Designing a nanobody against a plasmid stabilization protein

The target is a plasmid stabilization protein from the Bacteroidota/Chlorobiota group: MKLVLHSKASHELEDITEWYENKEPGLGADFILDFEISLQTIKRHPESGTPLTPNERRFSLSKFPYGIIYSLDIDGIIVFAIMHIKRKPDYWSSRKEI

The starting nanobody, numbered sequentially along its chain, is: QVQLQESGGGLVQAGGSLRLSCAAAGRTYSVLYMGWFRQAPGKEREFVGTMNRVTGTTYYADSVKGRFIISRDNAKNTVYLQMNSLKPEDTAVYYCAASPLNFTEIPENGYWGQGTQVTVSS

Co-folded model of the target and the binder:
Amino acid sequence: MKLVLHSKASHELEDITEWYENKEPGLGADFILDFEISLQTIKRHPESGTPLTPNERRFSLSKFPYGIIYSLDIDGIIVFAIMHIKRKPDYWSSRKEI
Amino acid sequence: QVQLQESGGGLVQAGGSLRLSCAAAGRTYSVLYMGWFRQAPGKEREFVGTMNRVTGTTYYADSVKGRFIISRDNAKNTVYLQMNSLKPEDTAVYYCAASPLNFTEIPENGYWGQGTQVTVSS
Repeated sequence: MKLVLHSKASHELEDITEWYENKEPGLGADFILDFEISLQTIKRHPESGTPLTPNERRFSLSKFPYGIIYSLDIDGIIVFAIMHIKRKPDYWSSRKEI
Repeated sequence: QVQLQESGGGLVQAGGSLRLSCAAAGRTYSVLYMGWFRQAPGKEREFVGTMNRVTGTTYYADSVKGRFIISRDNAKNTVYLQMNSLKPEDTAVYYCAASPLNFTEIPENGYWGQGTQVTVSS
């Protein structure tokens, strides 16, 4: 099953990973591994995320206070955001435009 | 942003060896995978191999398994491609690629180097 990161989600991954790495060497690597494992779970079980809208779901990372915001369609999975738990829940909604 | 610079290409006789390098700069901690594609004249770009830079896990195309070895030096943000038992059909421009996601096909959100020529004479 194909999975694609929206460009703004890719930027969030870079920014979050850098932020953790600056806090402690190696912590950025721990974050991106948690993210990768979470993506593999979503690919195996696309329905495992909590529904947010009719088409979008959130999957919480296991070790970090972030969720993966994604949709599932005929062609695969699109990740729209890597959202901190305290952020406004709909800040990513403009990213759904084709 | 991640910038990639390949080096180490050249001319080598069949049966010989060559080592390519790909140095990454910029926000390198966000690209979990780095690897290699190649493009021979008149052909499409094809997957060679990739590495998870944190775990060291590698994936290779069948055509290069057992002959090519990807390694890393994380202190230098560099991955290497050791190419052994080279054949004329390995002649191509070799491109370094980096992505936050695993790839065995061209990654949609990937970063690319400019390529380095490898020529294997018979």

All structures and binding effects described here are computed predictions, not measurements.

1. What happens when the binder's CDR1 takes S30K and L32Y together? Prediction: the pair diminishes binding. Ser30 originally rests against target Glu14, and Leu32 against target Ile32 and Glu36. The candidate cannot be placed reliably, so its new contacts are unknown. Both replacements are larger and may crowd the interface, but their effects cannot be separated.

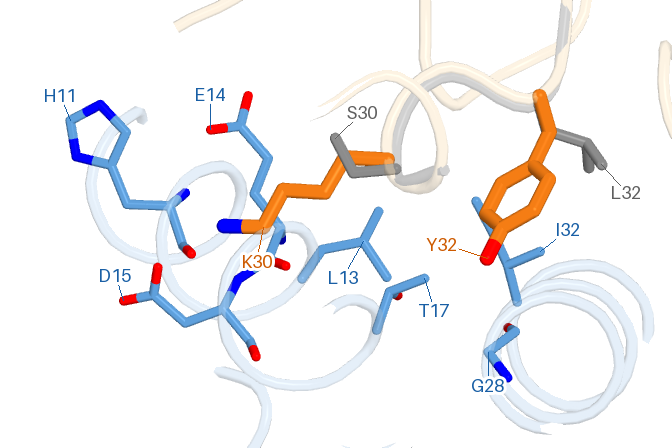
S30K and L32Y are overlaid on the earlier pose near target Glu14 and Ile32, with old side chains gray, new ones orange and target residues blue. Each close-up shows one of several predicted models, with close polar atoms joined by dashes; only those that persist from model to model count as bonds in the text.

2. How does V54G, which removes a side chain from CDR2, affect the design? Prediction: binding stays about the same. Val54 lies against target Ala29 and Leu33, while glycine makes no lasting contact. This small hydrophobic contact appears dispensable, and the starting design remains the running best.

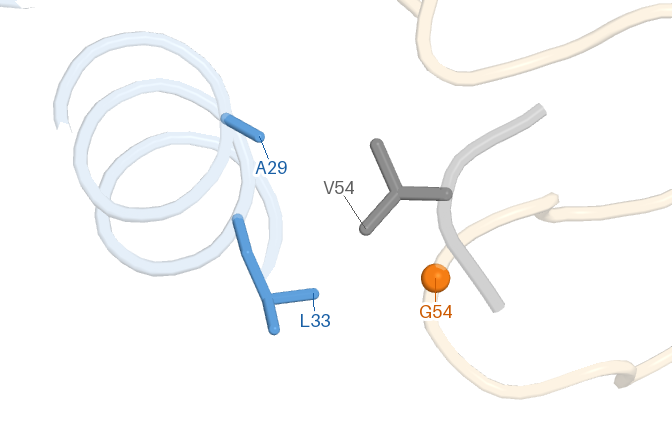
V54G is shown beside target Ala29 and Leu33.

3. What follows from R27Y in CDR1 with Y111R in CDR3? Prediction: there is little net change in binding. Arg27's salt bridges to target Asp15 and Glu18 give way to tyrosine packing on Glu18. Tyr111's hydrogen bond to target Glu14 becomes a glancing arginine contact, and binder Leu101 leaves target Leu39. Those contacts may be replaceable, or the edits may offset each other. Neither is kept.

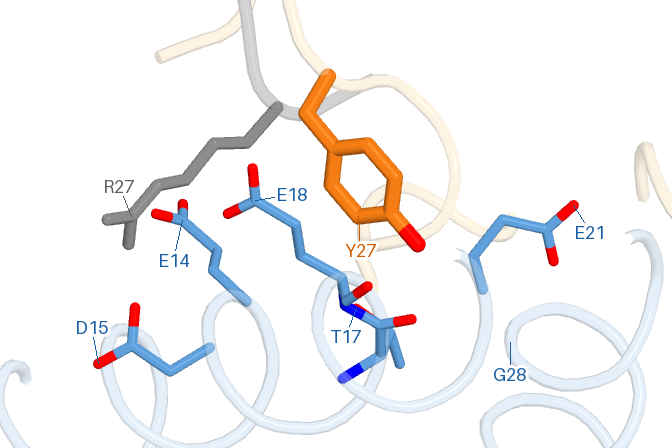
R27Y is shown near target Glu14, Asp15 and Glu18.

4. What about R53W in CDR2 with E105D in CDR3? Prediction: binding is essentially unchanged. Position 53 has no steady target contact before or after. Unlike Glu105, Asp105 engages the target, hydrogen-bonding to Gln40 and forming a salt bridge with Lys43. However, it sits near the like charge of target Glu36, and binder Pro100 loses target Leu13. Gains and costs may cancel, and the pair is set aside.

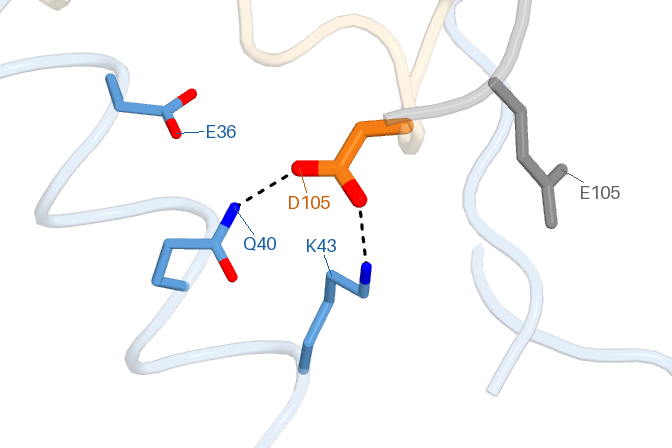
E105D is shown near target Glu36, Gln40 and Lys43, with the old binder laid onto the new pose.

5. How does the binder fare with L32H in CDR1 and Y111Q in CDR3? Prediction: binding is diminished. The candidate has no dependable placement in which to follow Leu32's packing on target Ile32 and Glu36, or Tyr111's hydrogen bond to target Glu14. Polar histidine may suit the Ile32 surface less well than leucine, although the glutamine could also be responsible.

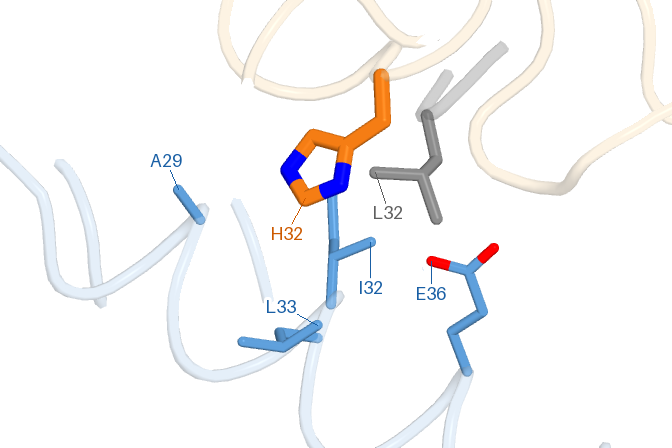
L32H is shown near target Ile32, Leu33 and Glu36.

6. What does V54N do in CDR2? Prediction: this edit diminishes binding. Valine sits against target Ala29 and Leu33, whereas the asparagine candidate's position is uncertain. Since glycine is tolerated here, losing valine is unlikely to be the whole explanation. More plausibly, a polar amide gives up water beside this nonpolar patch without finding a hydrogen-bond partner.

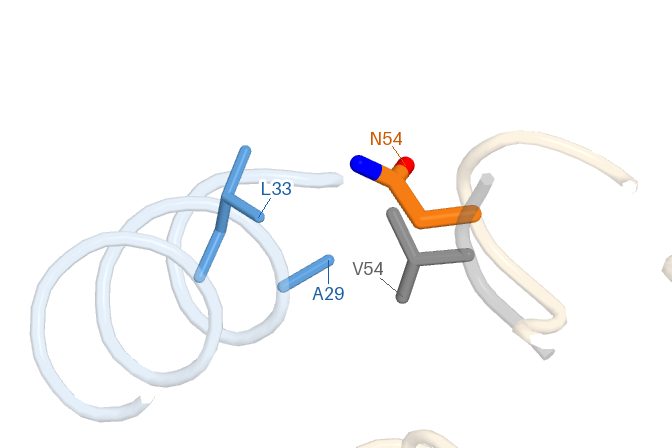
V54N is shown beside target Ala29 and Leu33.

7. What is the effect of Y33S in CDR1? Prediction: binding holds roughly level. Tyr33 leans on target Glu36, and the short serine keeps no steady contact. Meanwhile, binder Arg27 adds a salt bridge to target Glu14, which may compensate. The ring seems optional in this setting, but the edit is not adopted.

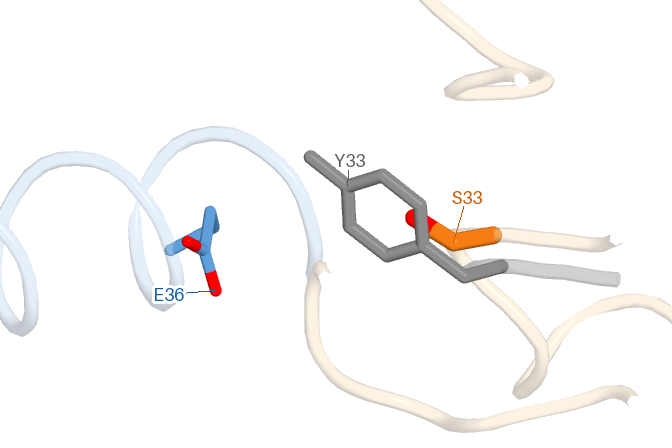
Y33S is shown beside target Glu36.

8. How does the design respond to E105Y in CDR3? Prediction: the edit boosts binding. Where glutamate has no lasting contact, tyrosine packs against target Leu39 and Lys43. Binder Leu101 also gains target Leu13 and Glu36, while Pro100 lets go of Leu13. An aromatic ring can cover both leucine and the hydrocarbon stem of lysine without bringing negative charge near Glu36, a likely advantage over either acidic residue. This candidate becomes the running best.

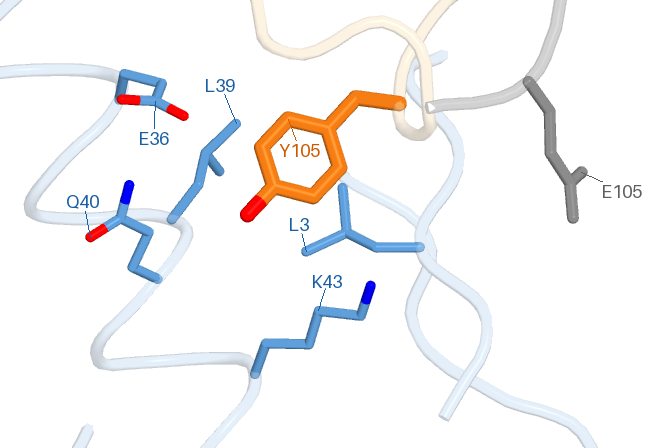
E105Y is shown near target Leu39 and Lys43, with the old binder laid onto the new pose.

9. What comes of T55S in CDR2? Prediction: binding is sharply diminished. In the running best, Thr55 rests on target Leu33, but with serine the complex cannot be modelled with confidence. Serine keeps the hydroxyl and lacks the methyl group, so that small nonpolar contact, or the loop shape that branched threonine favors, probably matters.

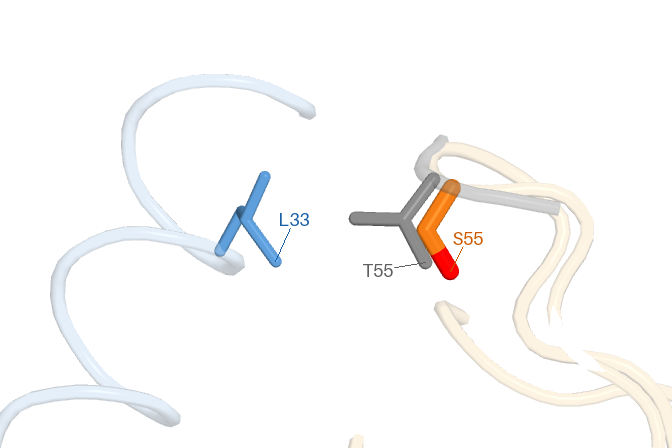
T55S is shown beside target Leu33.

10. How do L32F in CDR1 and N52D in CDR2 work together? Prediction: they greatly diminish binding. Leu32 fits against target Ile32, Leu33 and Glu36, while Asn52 only brushes the latter two. No reliable arrangement emerges for the candidate. Phenylalanine may be too bulky, and aspartate may repel Glu36. Each ring tried at binder position 32 accompanies a predicted loss, though always with a second edit.

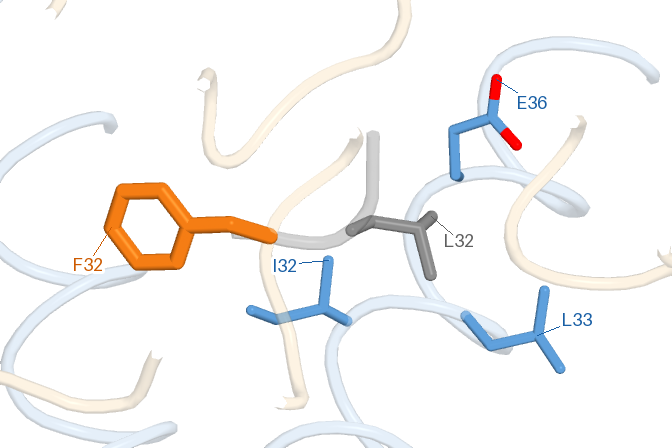
L32F is overlaid on the earlier pose near target Ile32, Leu33 and Glu36.

11. What results from Y33L in CDR1 with P100H in CDR3? Prediction: the combination diminishes binding markedly. Tyr33 now both packs on and hydrogen-bonds to target Glu36, and Pro100 grazes target Leu13 and Ile32. The candidate's placement is unresolved. Leucine cannot make tyrosine's hydrogen bond, and histidine removes proline's backbone constraint. The earlier tolerance of Ser33 casts suspicion on P100H, but that was a different background.

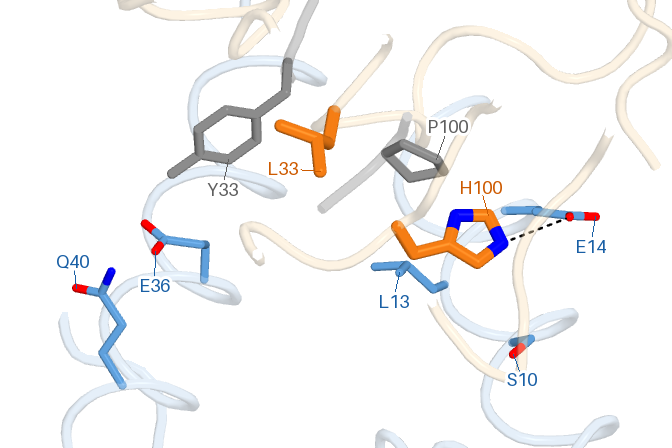
Y33L and P100H are shown with target Leu13, Glu14 and Glu36.

12. What does I106Q bring to CDR3? Prediction: it boosts binding. Isoleucine only skims target Leu5 and Ser10, whereas glutamine packs against Leu5 and hydrogen-bonds to Ser10. Its flexible stem and polar tip appear to suit a site with both nonpolar and polar neighbors. The edit joins E105Y in the running best.

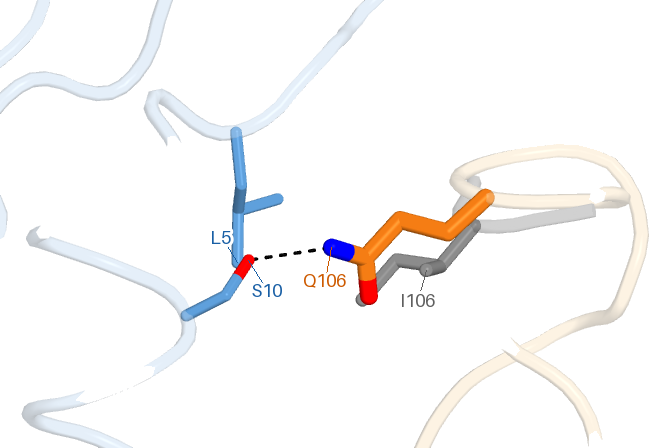
I106Q is shown near target Leu5 and Ser10.

13. How does E108P play out in CDR3? Prediction: diminished binding follows. Neither glutamate nor proline holds a steady target contact here, yet binder Gln106 loses its packing on target Leu5. Proline restricts the backbone, so it may disturb the loop that presents Gln106. The running best keeps Glu108.

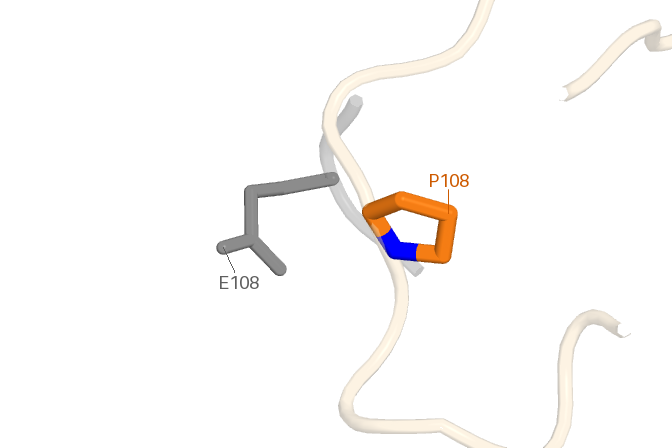
E108P is shown with no target residue close enough to draw.

14. What happens with R27K in CDR1 and L101V in CDR3? Prediction: together they boost binding. Lysine preserves arginine's salt bridge to target Glu18. Valine keeps leucine's contacts with target Phe35 and Glu36 but gives up Leu5 and Leu13, and binder Asn102 gains a backbone hydrogen bond to Glu36. The smaller side chain may let the loop settle against the helix, although neither edit is tested alone. Both enter the running best.

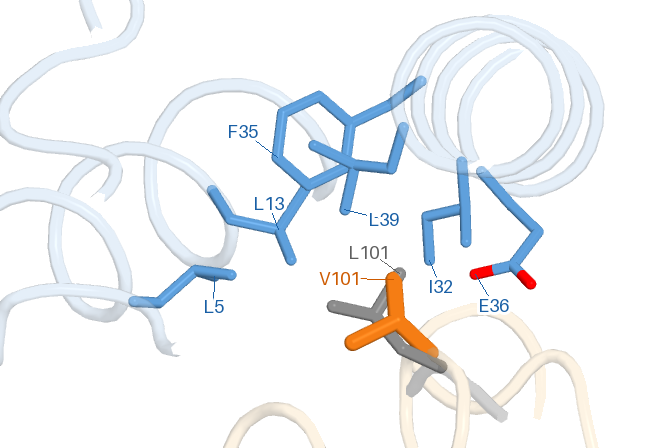
L101V is shown among target Leu5, Leu13, Phe35 and Glu36.

15. What is the outcome of V31I in CDR1 with E108P in CDR3? Prediction: binding is strongly diminished. Position 31 still just grazes target Ile32, and position 108 still lacks steady contact. Binder Tyr105 gains packing and a hydrogen bond with target Glu36 but loses its backbone pairing with target Leu5. Binder Thr55 leaves target Leu33, and Asn102 loses its backbone bond to Glu36. The damage seems indirect, perhaps arising from shifted loops.

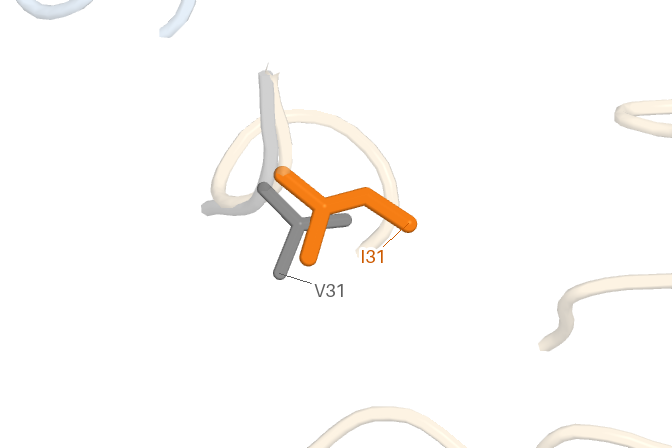
V31I is shown without any target residue in drawing range.

16. What does V31I in CDR1 do by itself? Prediction: it diminishes binding, though less than when paired with E108P. Like valine, isoleucine makes only marginal contact with target Ile32. Binder Pro100 gains target Leu13, but Thr55 again loses target Leu33. The extra bulk may displace CDR2, and the milder loss suggests that both edits contribute in the previous candidate. Val31 stays.

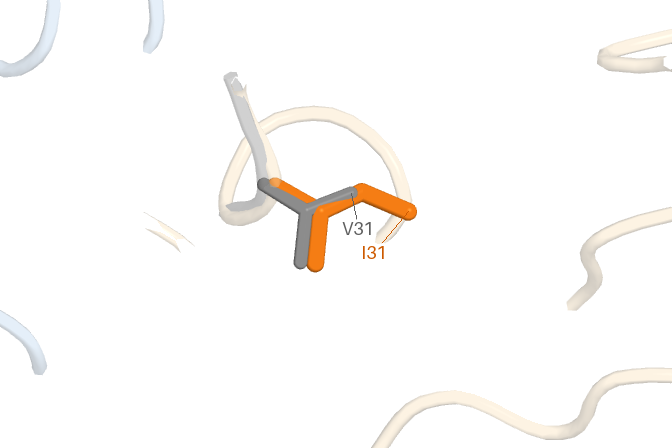
V31I, as a single edit, is shown with no target residue near enough to include.

The best design overall is candidate 14, carrying R27K, L101V, E105Y and I106Q. It has a confidently modelled interface and is predicted to bind far better than the start. Its sequence is: QVQLQESGGGLVQAGGSLRLSCAAAGKTYSVLYMGWFRQAPGKEREFVGTMNRVTGTTYYADSVKGRFIISRDNAKNTVYLQMNSLKPEDTAVYYCAASPVNFTYQPENGYWGQGTQVTVSS

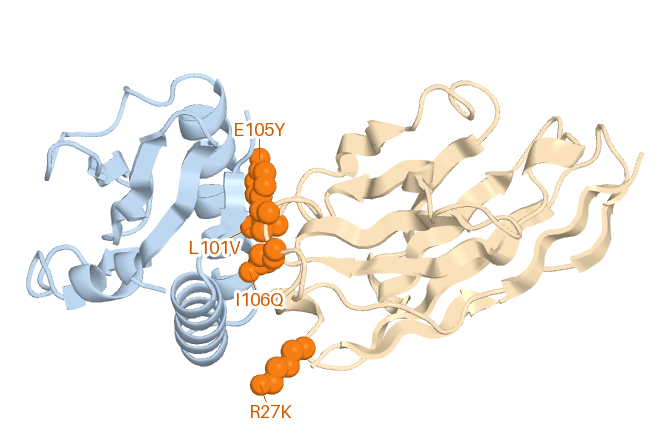
The final complex shows the target in pale blue, the binder in pale orange and side chains that differ from the start as orange spheres.

The predictions favor a binder that grips the target's helices and adjoining strand with CDR3. An aromatic Tyr105 covers target Leu3, Leu39 and Lys43 while pairing its backbone with Leu5. Polar Gln106 reaches target Ser10, and compact, nonpolar Val101 meets target Phe35 and Glu36, with Asn102's backbone also bonding to Glu36.

In the other loops, the favored design places positive Lys27 by target Glu18, Tyr29 against Thr17 and Glu21, and Tyr33 against Glu36. Binder Leu32, Val54 and Thr55 supply modest nonpolar surfaces around target Leu33, with threonine's methyl apparently mattering more than valine's side chain.

The predictions argue against binder Asn54, Ser55, Ile31 and Pro108, the last two despite having little direct target contact. Rings at position 32, Asp52, and Leu33 with His100 in the binder also call for caution, though that evidence comes only from paired edits.